# Mutations in a minibinder against Bifidobacterium oligoribonuclease

The target is oligoribonuclease from Bifidobacterium.

Target sequence: MSTHDNDDKPVRLLWVDTETTGLDPRKDPILEIGMIATGPDLKPVDDGFHTTVHWEGKPSEFIQGMHGPNGLLAECAQPSAPHMFAAALSARDYVVRHLGQGVRLLPAGSTVRFDRDMLDSWMPGVLDGCSHRSLDISAVCEAVRMWNPAALPGMEPSTDHRVMHCLADTLRYAHAYRGLICSIG

Starting binder sequence: MPDAYEYIMTFKRQMTKVNPDYERDPRFKSLMFKLGRLAENGELKKSHYRGLLEIREKAKSIGKDEAIEALERIVEKVENGDDSDDDLFSRR

Modelled complex:
């Protein structure tokens, strides 16, 4: 308990998802950020956080195919879309709100290392104070696939690649995996 | 950091929203001009950008002079090639 990220504090999960112009944190900027704070019961404790990020560059054919039809590229091109610092400040305000409540804030998501790397590269400081550990639902999924494939959830994910829909999918999977793990007890 | 100049200009606007007196302060104006040039030249590192976010985060709870001193420390770090996360609000 005391040998970890100040483990005396209650855990709060910070579910994070980003949409980007590509996979390289050094050159592919963030287009959209979603964050949802939950307790260990996976229930949201507030309305969450969402922002687009202003971007008017030329998308690759892959990104045009993904983010043209879902409207994200058009939203990011609007003059009202916040630029990178303003988006970072808004995301930081959400994180600090939870850190100020005396919790151990644990980043969570699907392949959440990617989102942490993107935030560290484009918005340094946003996740400061969060646990160095993560709850990665994709790792839980891979464990279930290997060790109990019959228990894999049959849920259909959202296909629109918008962060709040992706986070809703991730939470649905997390609920299913939590249920599976608790039943072993 | 692509668009690093825009990052600095957005920081400037966000600070002015907290206290419009920043816009008229010649120290702040000089620092924003210098940080903008340093950013355009690719001289800012992650710790410096992290410092800007921290200054804005604390801007409502610290005075203008303290924020300006923290900004001066960021410029000093950039000019010295210092990419440490040392506390911007510590006394020397």
């Amino acid at each position: 308990m005391s040998t970890h990220d100040n483990d005396d504090k209650p855990v709060r999960l910070l579910w994070v998802d980003t949409e980007t112009t590509g996979l390289d944190p050094r050159k592919d900027p963030i287009l959209e950020i979603g964050m949802i704070a939950t307790g260990p019961d996976l229930k949201p404790v507030d309305d969450g956080f969402h922002t687009t990020v202003h971007w008017e560059g030329k998308p690759s054919e892959f990104i045009q195919g993904m983010h043209g039809p879902n409207g994200l590229l058009a939203e990011c091109a609007q003059p009202s879309a916040p630029h990178m610092f303003a988006a970072a400040l808004s995301a930081r305000d959400y994180v600090v709100r939870h850190l100020g409540q005396g919790v151990r804030l644990l980043p969570a998501g699907s392949t959440v290392r990617f989102d942490r790397d993107m935030l560290d590269s484009w918005m340094p400081g946003v996740l400061d104070g969060c646990s160095h550990r993560s709850l990665d639902i994709s790792a839980v999924c891979e464990a279930v696939r290997m060790w109990n494939p019959a228990a894999l959830p049959g849920m259909e994910p959202s296909t629109d690649h918008r962060v709040m829909h992706c986070l809703a999918d991730t939470l649905r999977y997390a609920h299913a995996y939590r249920g599976l793990i608790c039943s072993i007890g | 950091m692509p668009d690093a100049y825009e990052y600095i200009m957005t920081f400037k606007r966000q600070m002015t929203k907290v206290n419009p007196d920043y816009e008229r302060d010649p120290r702040f104006k000089s620092l924003m001009f210098k940080l903008g040039r340093l950013a355009e030249n690719g001289e800012l590192k992650k710790s410096h950008y992290r410092g800007l976010l921290e200054i804005r985060e604390k801007a409502k709870s610290i005075g203008k002079d303290e924020a300006i001193e923290a900004l001066e420390r960021i410029v000093e770090k950039v000019e010295n090639g210092d990419d440490s996360d040392d506390d911007l609000f510590s006394r020397r």

All structures and binding effects described here come from computation, not from measurement.

## Helix 4 and the neighbouring face of helix 1

The first variant has histidine in place of Arg50, a helix 4 residue of the binder that lies against target Pro124 and Gly125 and forms a salt bridge with Asp128. Should the binder carry this mutation, its affinity is predicted to fall sharply. The variant cannot be placed reliably on the target. Histidine is shorter and mostly neutral, so it probably cannot sustain the salt bridge. The starting design remains the incumbent, the best design so far and the parent of the next variant.

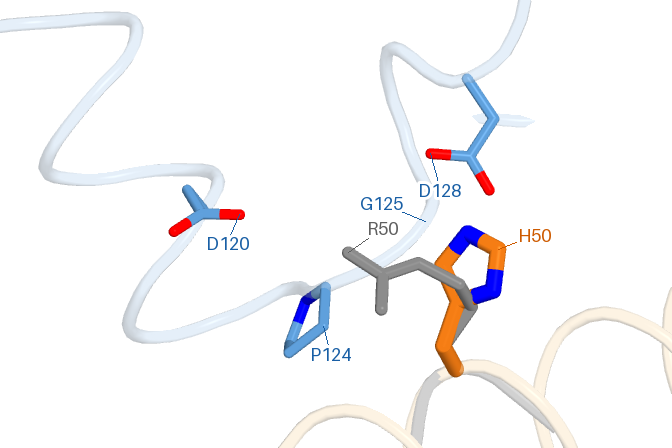
Histidine (orange) in place of Arg50 (gray), overlaid on the earlier pose, with target Asp120, Pro124, Gly125 and Asp128 in blue. Each close-up shows one of several predicted models, with close polar atoms joined by dashes; a bond that most other predictions lack is treated as absent in the text.

The next variant combines glutamate in place of Gln14 on helix 1 with glycine in place of Arg56 on helix 4. Both original residues touch target Phe85 and Leu89. Against the incumbent, predicted binding is much stronger, and both mutations are carried forward. Glu14 keeps those contacts and adds target Ala86, while Gly56 only grazes the surface. Binder Glu57 gains target Val96, and binder Leu53 loses Phe85. Removing a bulky arginine may let the helices settle differently, but neither mutation can be credited alone.

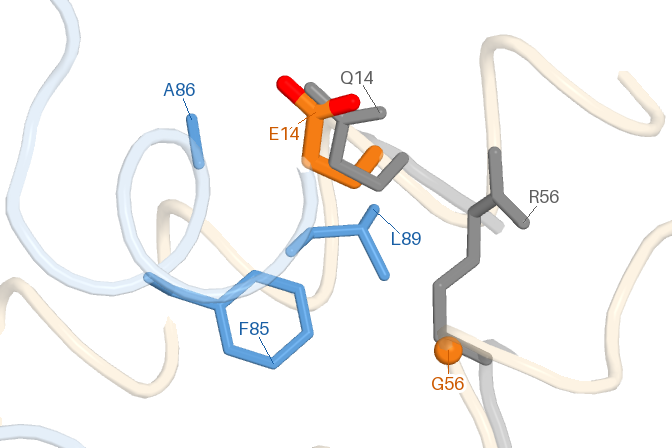
Glutamate in place of Gln14 and glycine in place of Arg56, with target Phe85, Ala86 and Leu89.

Tryptophan in place of Glu57 changes a residue that rests against target Arg92 and Val96 and pairs with the arginine's charge. The predicted binding verdict is much worse, and no dependable bound arrangement emerges. A large neutral ring cannot replace the salt bridge and may also crowd the target helix.

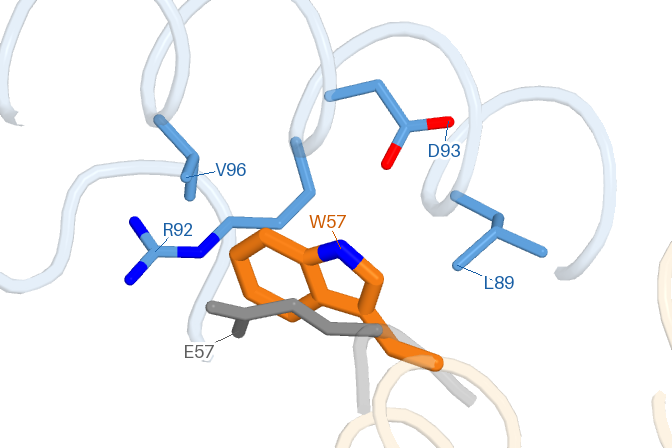
Tryptophan in place of Glu57, overlaid on the earlier pose, with target Leu89, Arg92, Asp93 and Val96.

Glutamate in place of Lys46 reverses the charge of a residue that, in the incumbent, touches target Pro124 and forms a salt bridge with Asp120. This variant's computed affinity decreases greatly. Glu46 still meets Pro124, but the salt bridge is gone, and a negative charge is probably unwelcome near the target's aspartates.

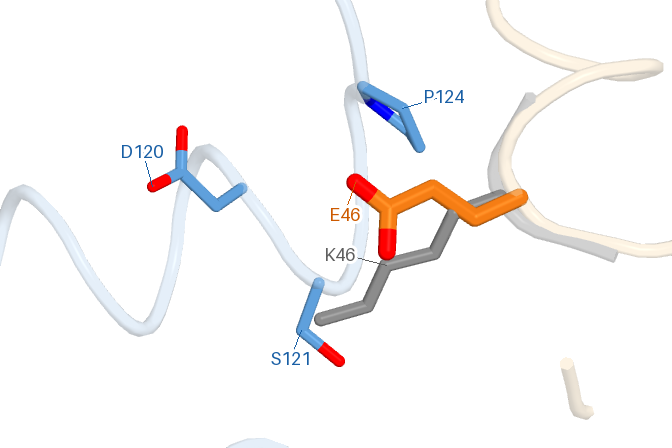
Glutamate in place of Lys46, with target Asp120, Ser121 and Pro124.

Tyrosine in place of Glu14 comes together with methionine in place of Arg50. Glu14 touches target Phe85, Ala86 and Leu89, while Arg50 touches target Pro124 and now pairs with both Asp120 and Asp128. Should the binder carry both mutations, its affinity is expected to fall. Tyr14 loses Ala86, and Met50 meets target Arg92, Gly125 and Asp128 without any charge pairing. Binder Glu6 and Thr10 also lose their contacts, although the binder's N-terminus gains some. Lost salt bridges, a displaced helix 1 or both could be responsible.

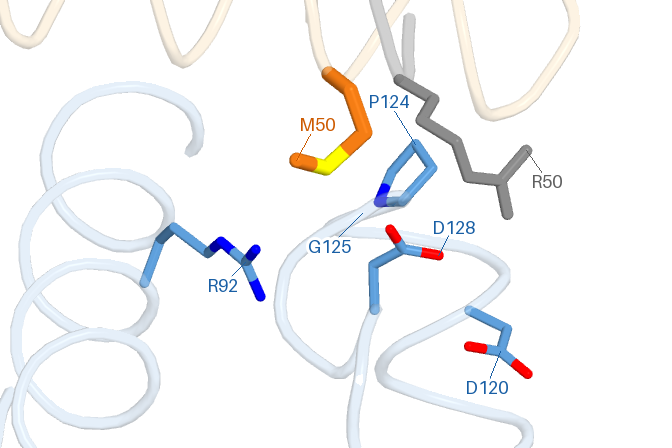
Methionine in place of Arg50, with target Arg92, Asp120, Pro124, Gly125 and Asp128.

Isoleucine in place of Tyr49 alters another contact with target Pro124. Compared with the incumbent, modelled binding is about equivalent, and the mutation is not kept. Ile49 still rests on the proline, which suggests that a nonpolar side chain can do this job without an aromatic ring. Binder Met1 trades its contact with target Trp122 for a backbone hydrogen bond to Ser121.

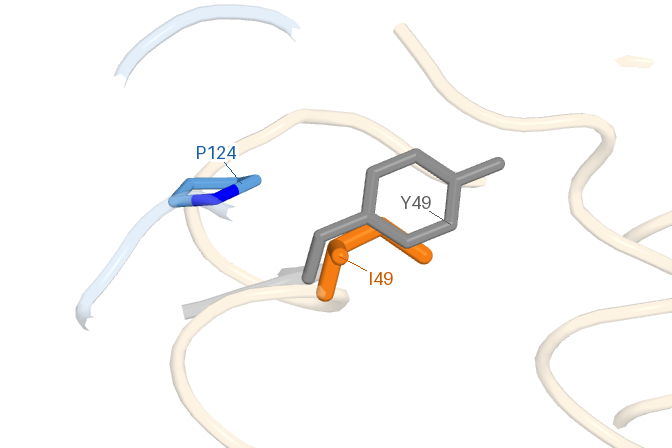
Isoleucine in place of Tyr49, with target Pro124.

## The surface around target Phe85

Tyrosine in place of Phe11 adds a hydroxyl to a helix 1 ring that sits against target Phe85. The computed verdict on binding is much worse. The variant finds no trustworthy position on the target, so there are no contacts to explain the result. The site may lack either room or a hydrogen-bond partner for the hydroxyl.

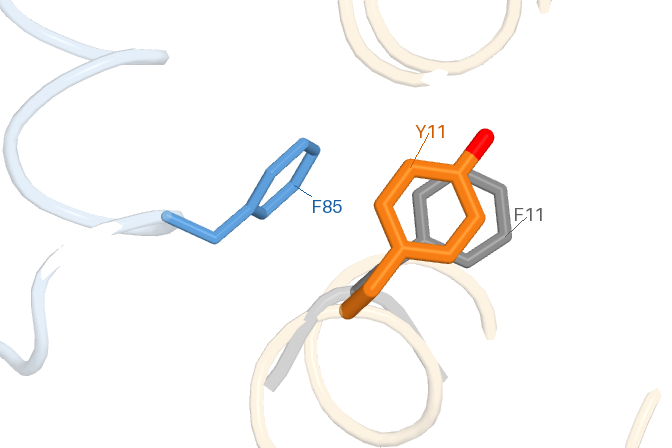
Tyrosine in place of Phe11, overlaid on the earlier pose, with target Phe85.

Methionine in place of Arg13 changes a helix 1 residue with no lasting hold on the target. The variant's predicted affinity decreases. Met13 makes no consistent contact either, and the only difference is that binder Arg50 gains target Gly125. The contacts do not explain this loss.

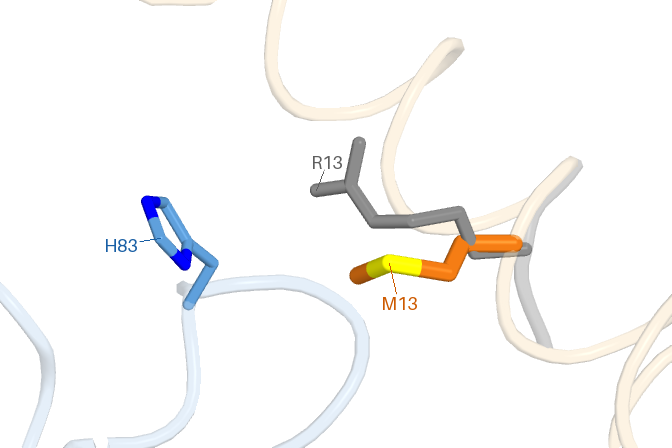
Methionine in place of Arg13, with target His83.

Aspartate in place of Glu14 keeps the charge but shortens the side chain that spans target Phe85, Ala86 and Leu89. With this mutation, the binder's affinity is predicted to fall steeply. Asp14 reaches only Phe85. Binder Thr10 loses target Ala86 and binder Met1 loses Trp122, though Arg50 gains target Gly125. Negative charge alone thus seems insufficient at position 14, where reach probably matters too.

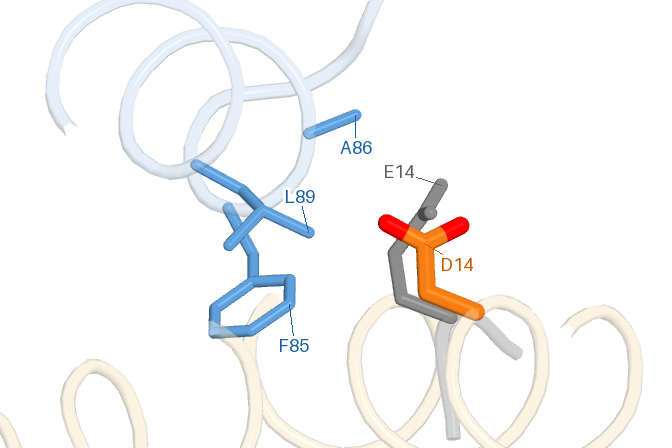
Aspartate in place of Glu14, with target Phe85, Ala86 and Leu89.

The next variant has glutamate in place of Pro26 and phenylalanine in place of Gly56. Pro26, on binder helix 3, has no regular target partner, and Gly56 just brushes target Phe85 and Leu89. Relative to the incumbent, predicted binding is much weaker, and the bound orientation is uncertain. A rigid ring at position 56 could obstruct the target helix, but an effect of Glu26 on the binder's fold cannot be excluded.

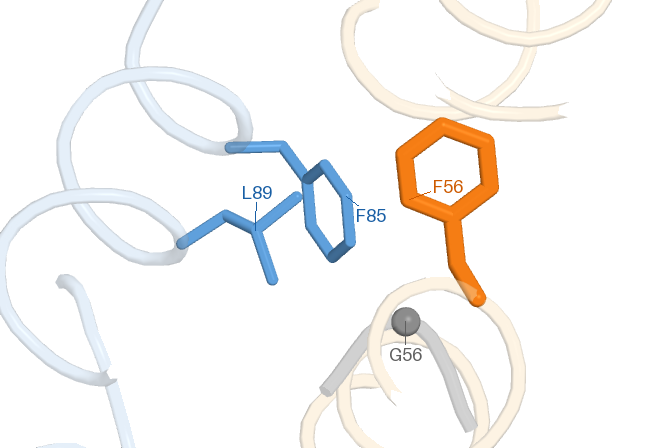
Phenylalanine in place of Gly56, overlaid on the earlier pose, with target Phe85 and Leu89.

Isoleucine in place of Phe11 exchanges the ring that meets target Phe85 for a branched aliphatic group. The verdict is a large drop in modelled binding. Ile11 still touches Phe85, as binder Leu53 now does, and binder Lys60 gains a salt bridge with target Asp93. However, binder Glu57 no longer nestles against target Arg92 and Val96. The interface appears to shift, suggesting that phenylalanine's shape matters beyond its hydrophobicity.

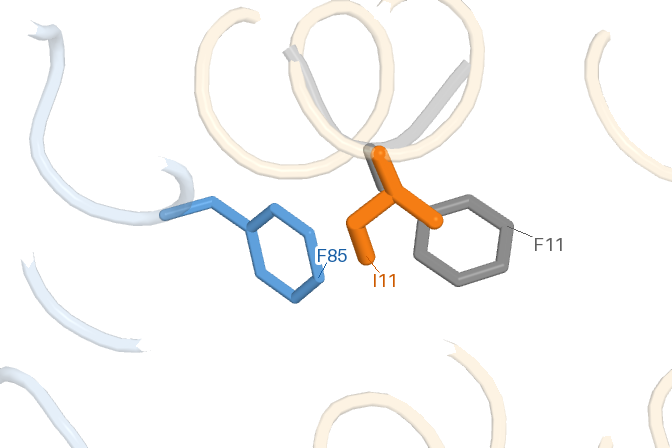
Isoleucine in place of Phe11, with target Phe85.

Aspartate in place of Thr10 introduces a charge where the binder touches target Phe85 and Ala86. This variant's predicted affinity increases, and it becomes the incumbent. Asp10 lies against target His83 and Phe85 and hydrogen-bonds to the backbone of Phe85 and Ala86. These two residues sit at the start of a helix, where free amide groups suit a carboxylate, so Asp10 probably acts as a helix cap. The binder's first three residues gain contacts with target Pro124, Arg26 and Trp122, while binder Glu6, Glu14 and Glu57 lose contacts with His83, Leu89 and Val96, respectively.

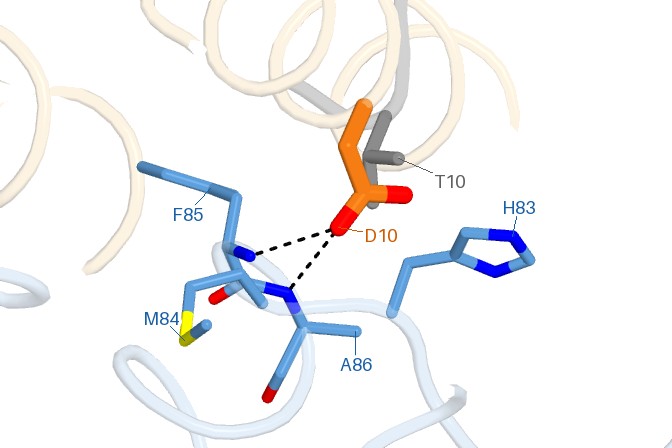
Aspartate in place of Thr10, with target His83, Met84, Phe85 and Ala86.

Threonine in place of Asp10 and arginine in place of Gly56 restore two starting residues. Asp10 bonds to the target backbone, whereas Gly56 hardly reaches target Phe85 and Leu89. Should the binder carry both reversions, its affinity is expected to fall. Arg56 again rests on Phe85 and Leu89, and Thr10 touches Phe85 and Ala86 without the hydrogen bonds. Losing those bonds could account for the decline, so any separate cost of Arg56 is unclear.

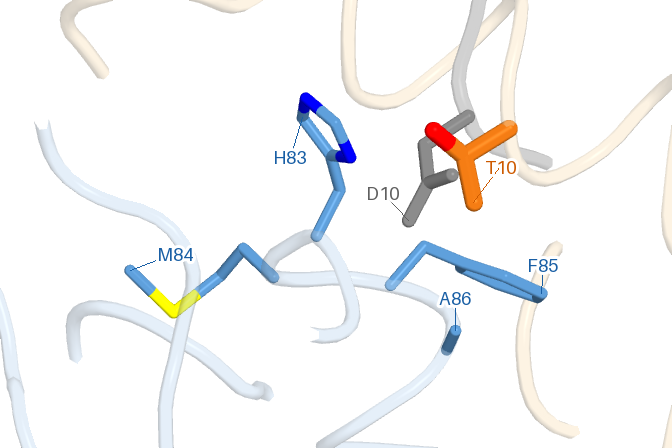
Threonine in place of Asp10, with target His83, Met84, Phe85 and Ala86.

Proline in place of Phe11 again changes the binder's aromatic partner for target Phe85. Against the incumbent, computed binding is much weaker, with no well-defined complex. Proline removes the aromatic ring and lacks the backbone amide hydrogen that a helix uses, so it probably disturbs helix 1 as well as the contact.

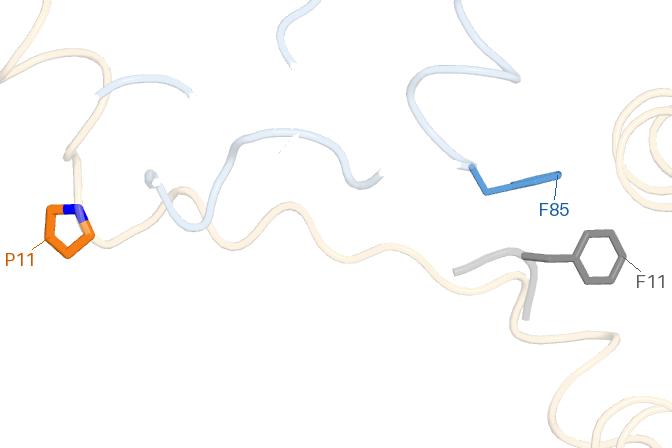
Proline in place of Phe11, overlaid on the earlier pose, with target Phe85.

## Contacts along both binder helices

Tyrosine in place of Glu14 is now paired with glutamine in place of Lys46. In the incumbent, Glu14 touches target Phe85 and Ala86, and Lys46 touches target Pro124. The predicted verdict is worse binding. Tyr14 exchanges Ala86 for Leu89, while Gln46 keeps Pro124 and hydrogen-bonds to the backbone of target Asp120. Binder Leu53 loses the Phe85 contact it makes in this incumbent, and binder Asp85 comes close to target Asp128. Repulsion between these acids may contribute, but the mutations' effects cannot be separated.

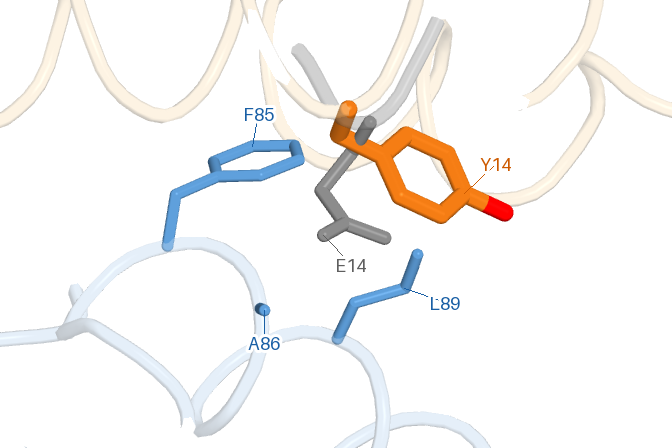
Tyrosine in place of Glu14, with target Phe85, Ala86 and Leu89.

Another variant has arginine in place of Glu6, which now lacks a stable target contact, and serine in place of Asp10, which bonds to the backbone of target Phe85 and Ala86. Its modelled affinity decreases. Arg6 only skims target Met84. Ser10 keeps the hydrogen bond to Phe85 but loses Ala86 and His83. A neutral hydroxyl probably caps the helix less well than a carboxylate, although Arg6 may share the cost.

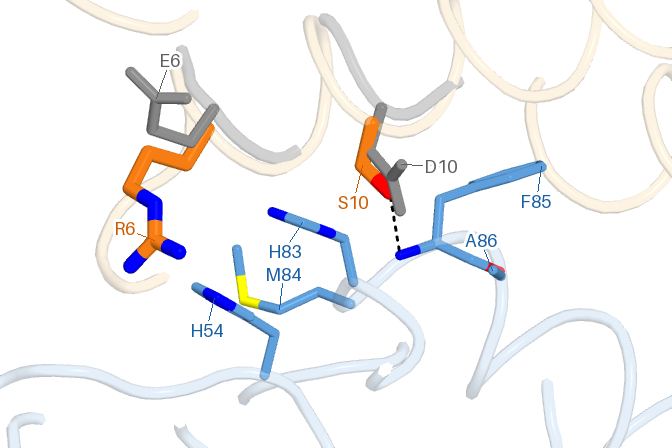
Serine in place of Asp10 and arginine in place of Glu6, with target His54, His83, Met84, Phe85 and Ala86.

Threonine in place of Asp10 next accompanies arginine in place of Pro20. Asp10 holds the start of the target helix, while Pro20, on binder helix 2, has no persistent contact. If the binder carries this pair, its affinity is predicted to fall. Arg20 finds no steady partner, Thr10 lacks the backbone hydrogen bonds, and the N-terminal contacts gained with Asp10 disappear. The reversion at position 10 is therefore the likelier cause.

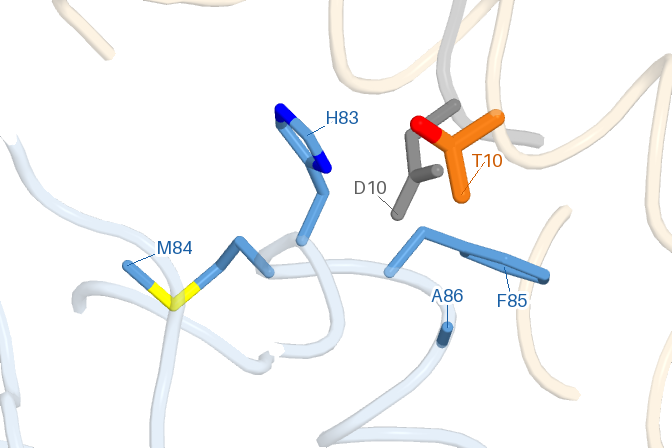
Threonine in place of Asp10, shown with target His83, Met84, Phe85 and Ala86.

Isoleucine in place of Leu53 and threonine in place of Glu57 both alter helix 4. Leu53 sits among target Phe85, Ala88, Leu89, Arg92, Gly125 and Val126, and Glu57 forms a salt bridge with Arg92. Compared with the incumbent, predicted binding is much weaker. Ile53 touches only target Phe85 and Met123. Thr57 loses the salt bridge, meets target Leu89, Arg92 and Gly125, and hydrogen-bonds to the Pro124 backbone. Helix 4 appears to slide along the target, perhaps because these β-branched residues fit the original arrangement poorly, though neither is tested alone.

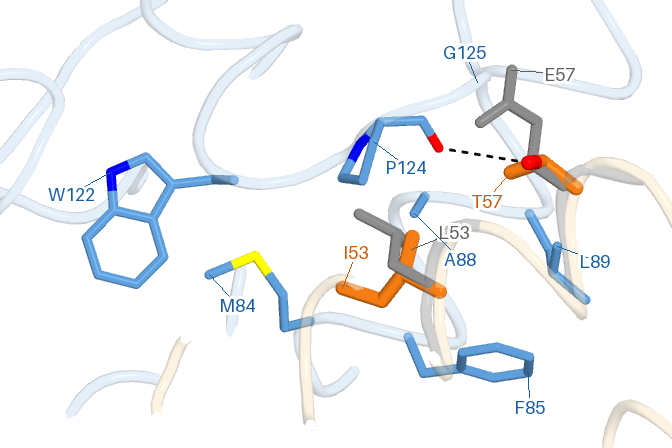
Isoleucine in place of Leu53 and threonine in place of Glu57, with the old binder overlaid on the new pose and target residues including Phe85, Leu89, Pro124 and Gly125.

## The whole interface

The best design has aspartate in place of Thr10, glutamate in place of Gln14 and glycine in place of Arg56. It is predicted to bind much more strongly than the starting design, and its interface is modelled with confidence.

Final binder sequence: MPDAYEYIMDFKREMTKVNPDYERDPRFKSLMFKLGRLAENGELKKSHYRGLLEIGEKAKSIGKDEAIEALERIVEKVENGDDSDDDLFSRR

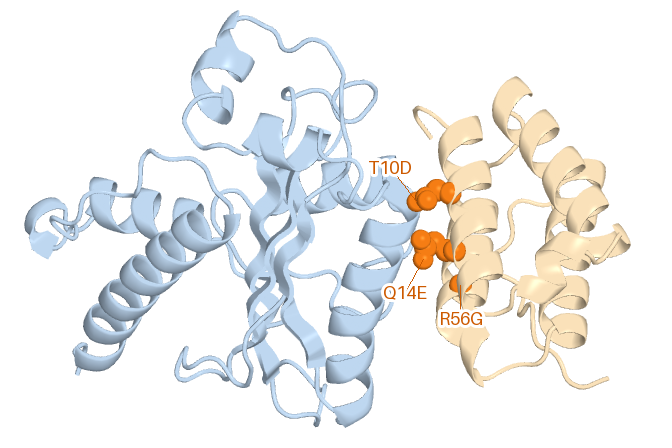
The final complex, with the target in pale blue, the binder in pale orange and the side chains that differ from the start as orange spheres.

On binder helix 1, the predictions favor aspartate at position 10 to bond with the start of the target helix, phenylalanine at 11 against target Phe85, and glutamate at 14 to reach Phe85 and Ala86. Binder Tyr7, which is never varied, completes this patch.

On helix 4, they favor leucine at position 53, lodged between the target helix and the loop bearing Gly125 and Val126. Complementary charges flank it, with binder Lys46 and Arg50 facing the region of target Asp120 and Asp128, and binder Glu57 pairing with target Arg92. Position 49 accepts tyrosine or isoleucine against target Pro124. Glycine at 56 is favored together with Glu14, though its own contribution is unresolved.

The predictions disfavor removing or reversing those charges, shortening Glu14, giving up the Asp10 hydrogen bonds, and replacing Phe11 even with a close relative. Variants with large aromatic residues at binder positions 14, 56 or 57 also fare poorly, although only position 57 is tested with one alone. Arg13 appears worth keeping despite having no steady contact with the target.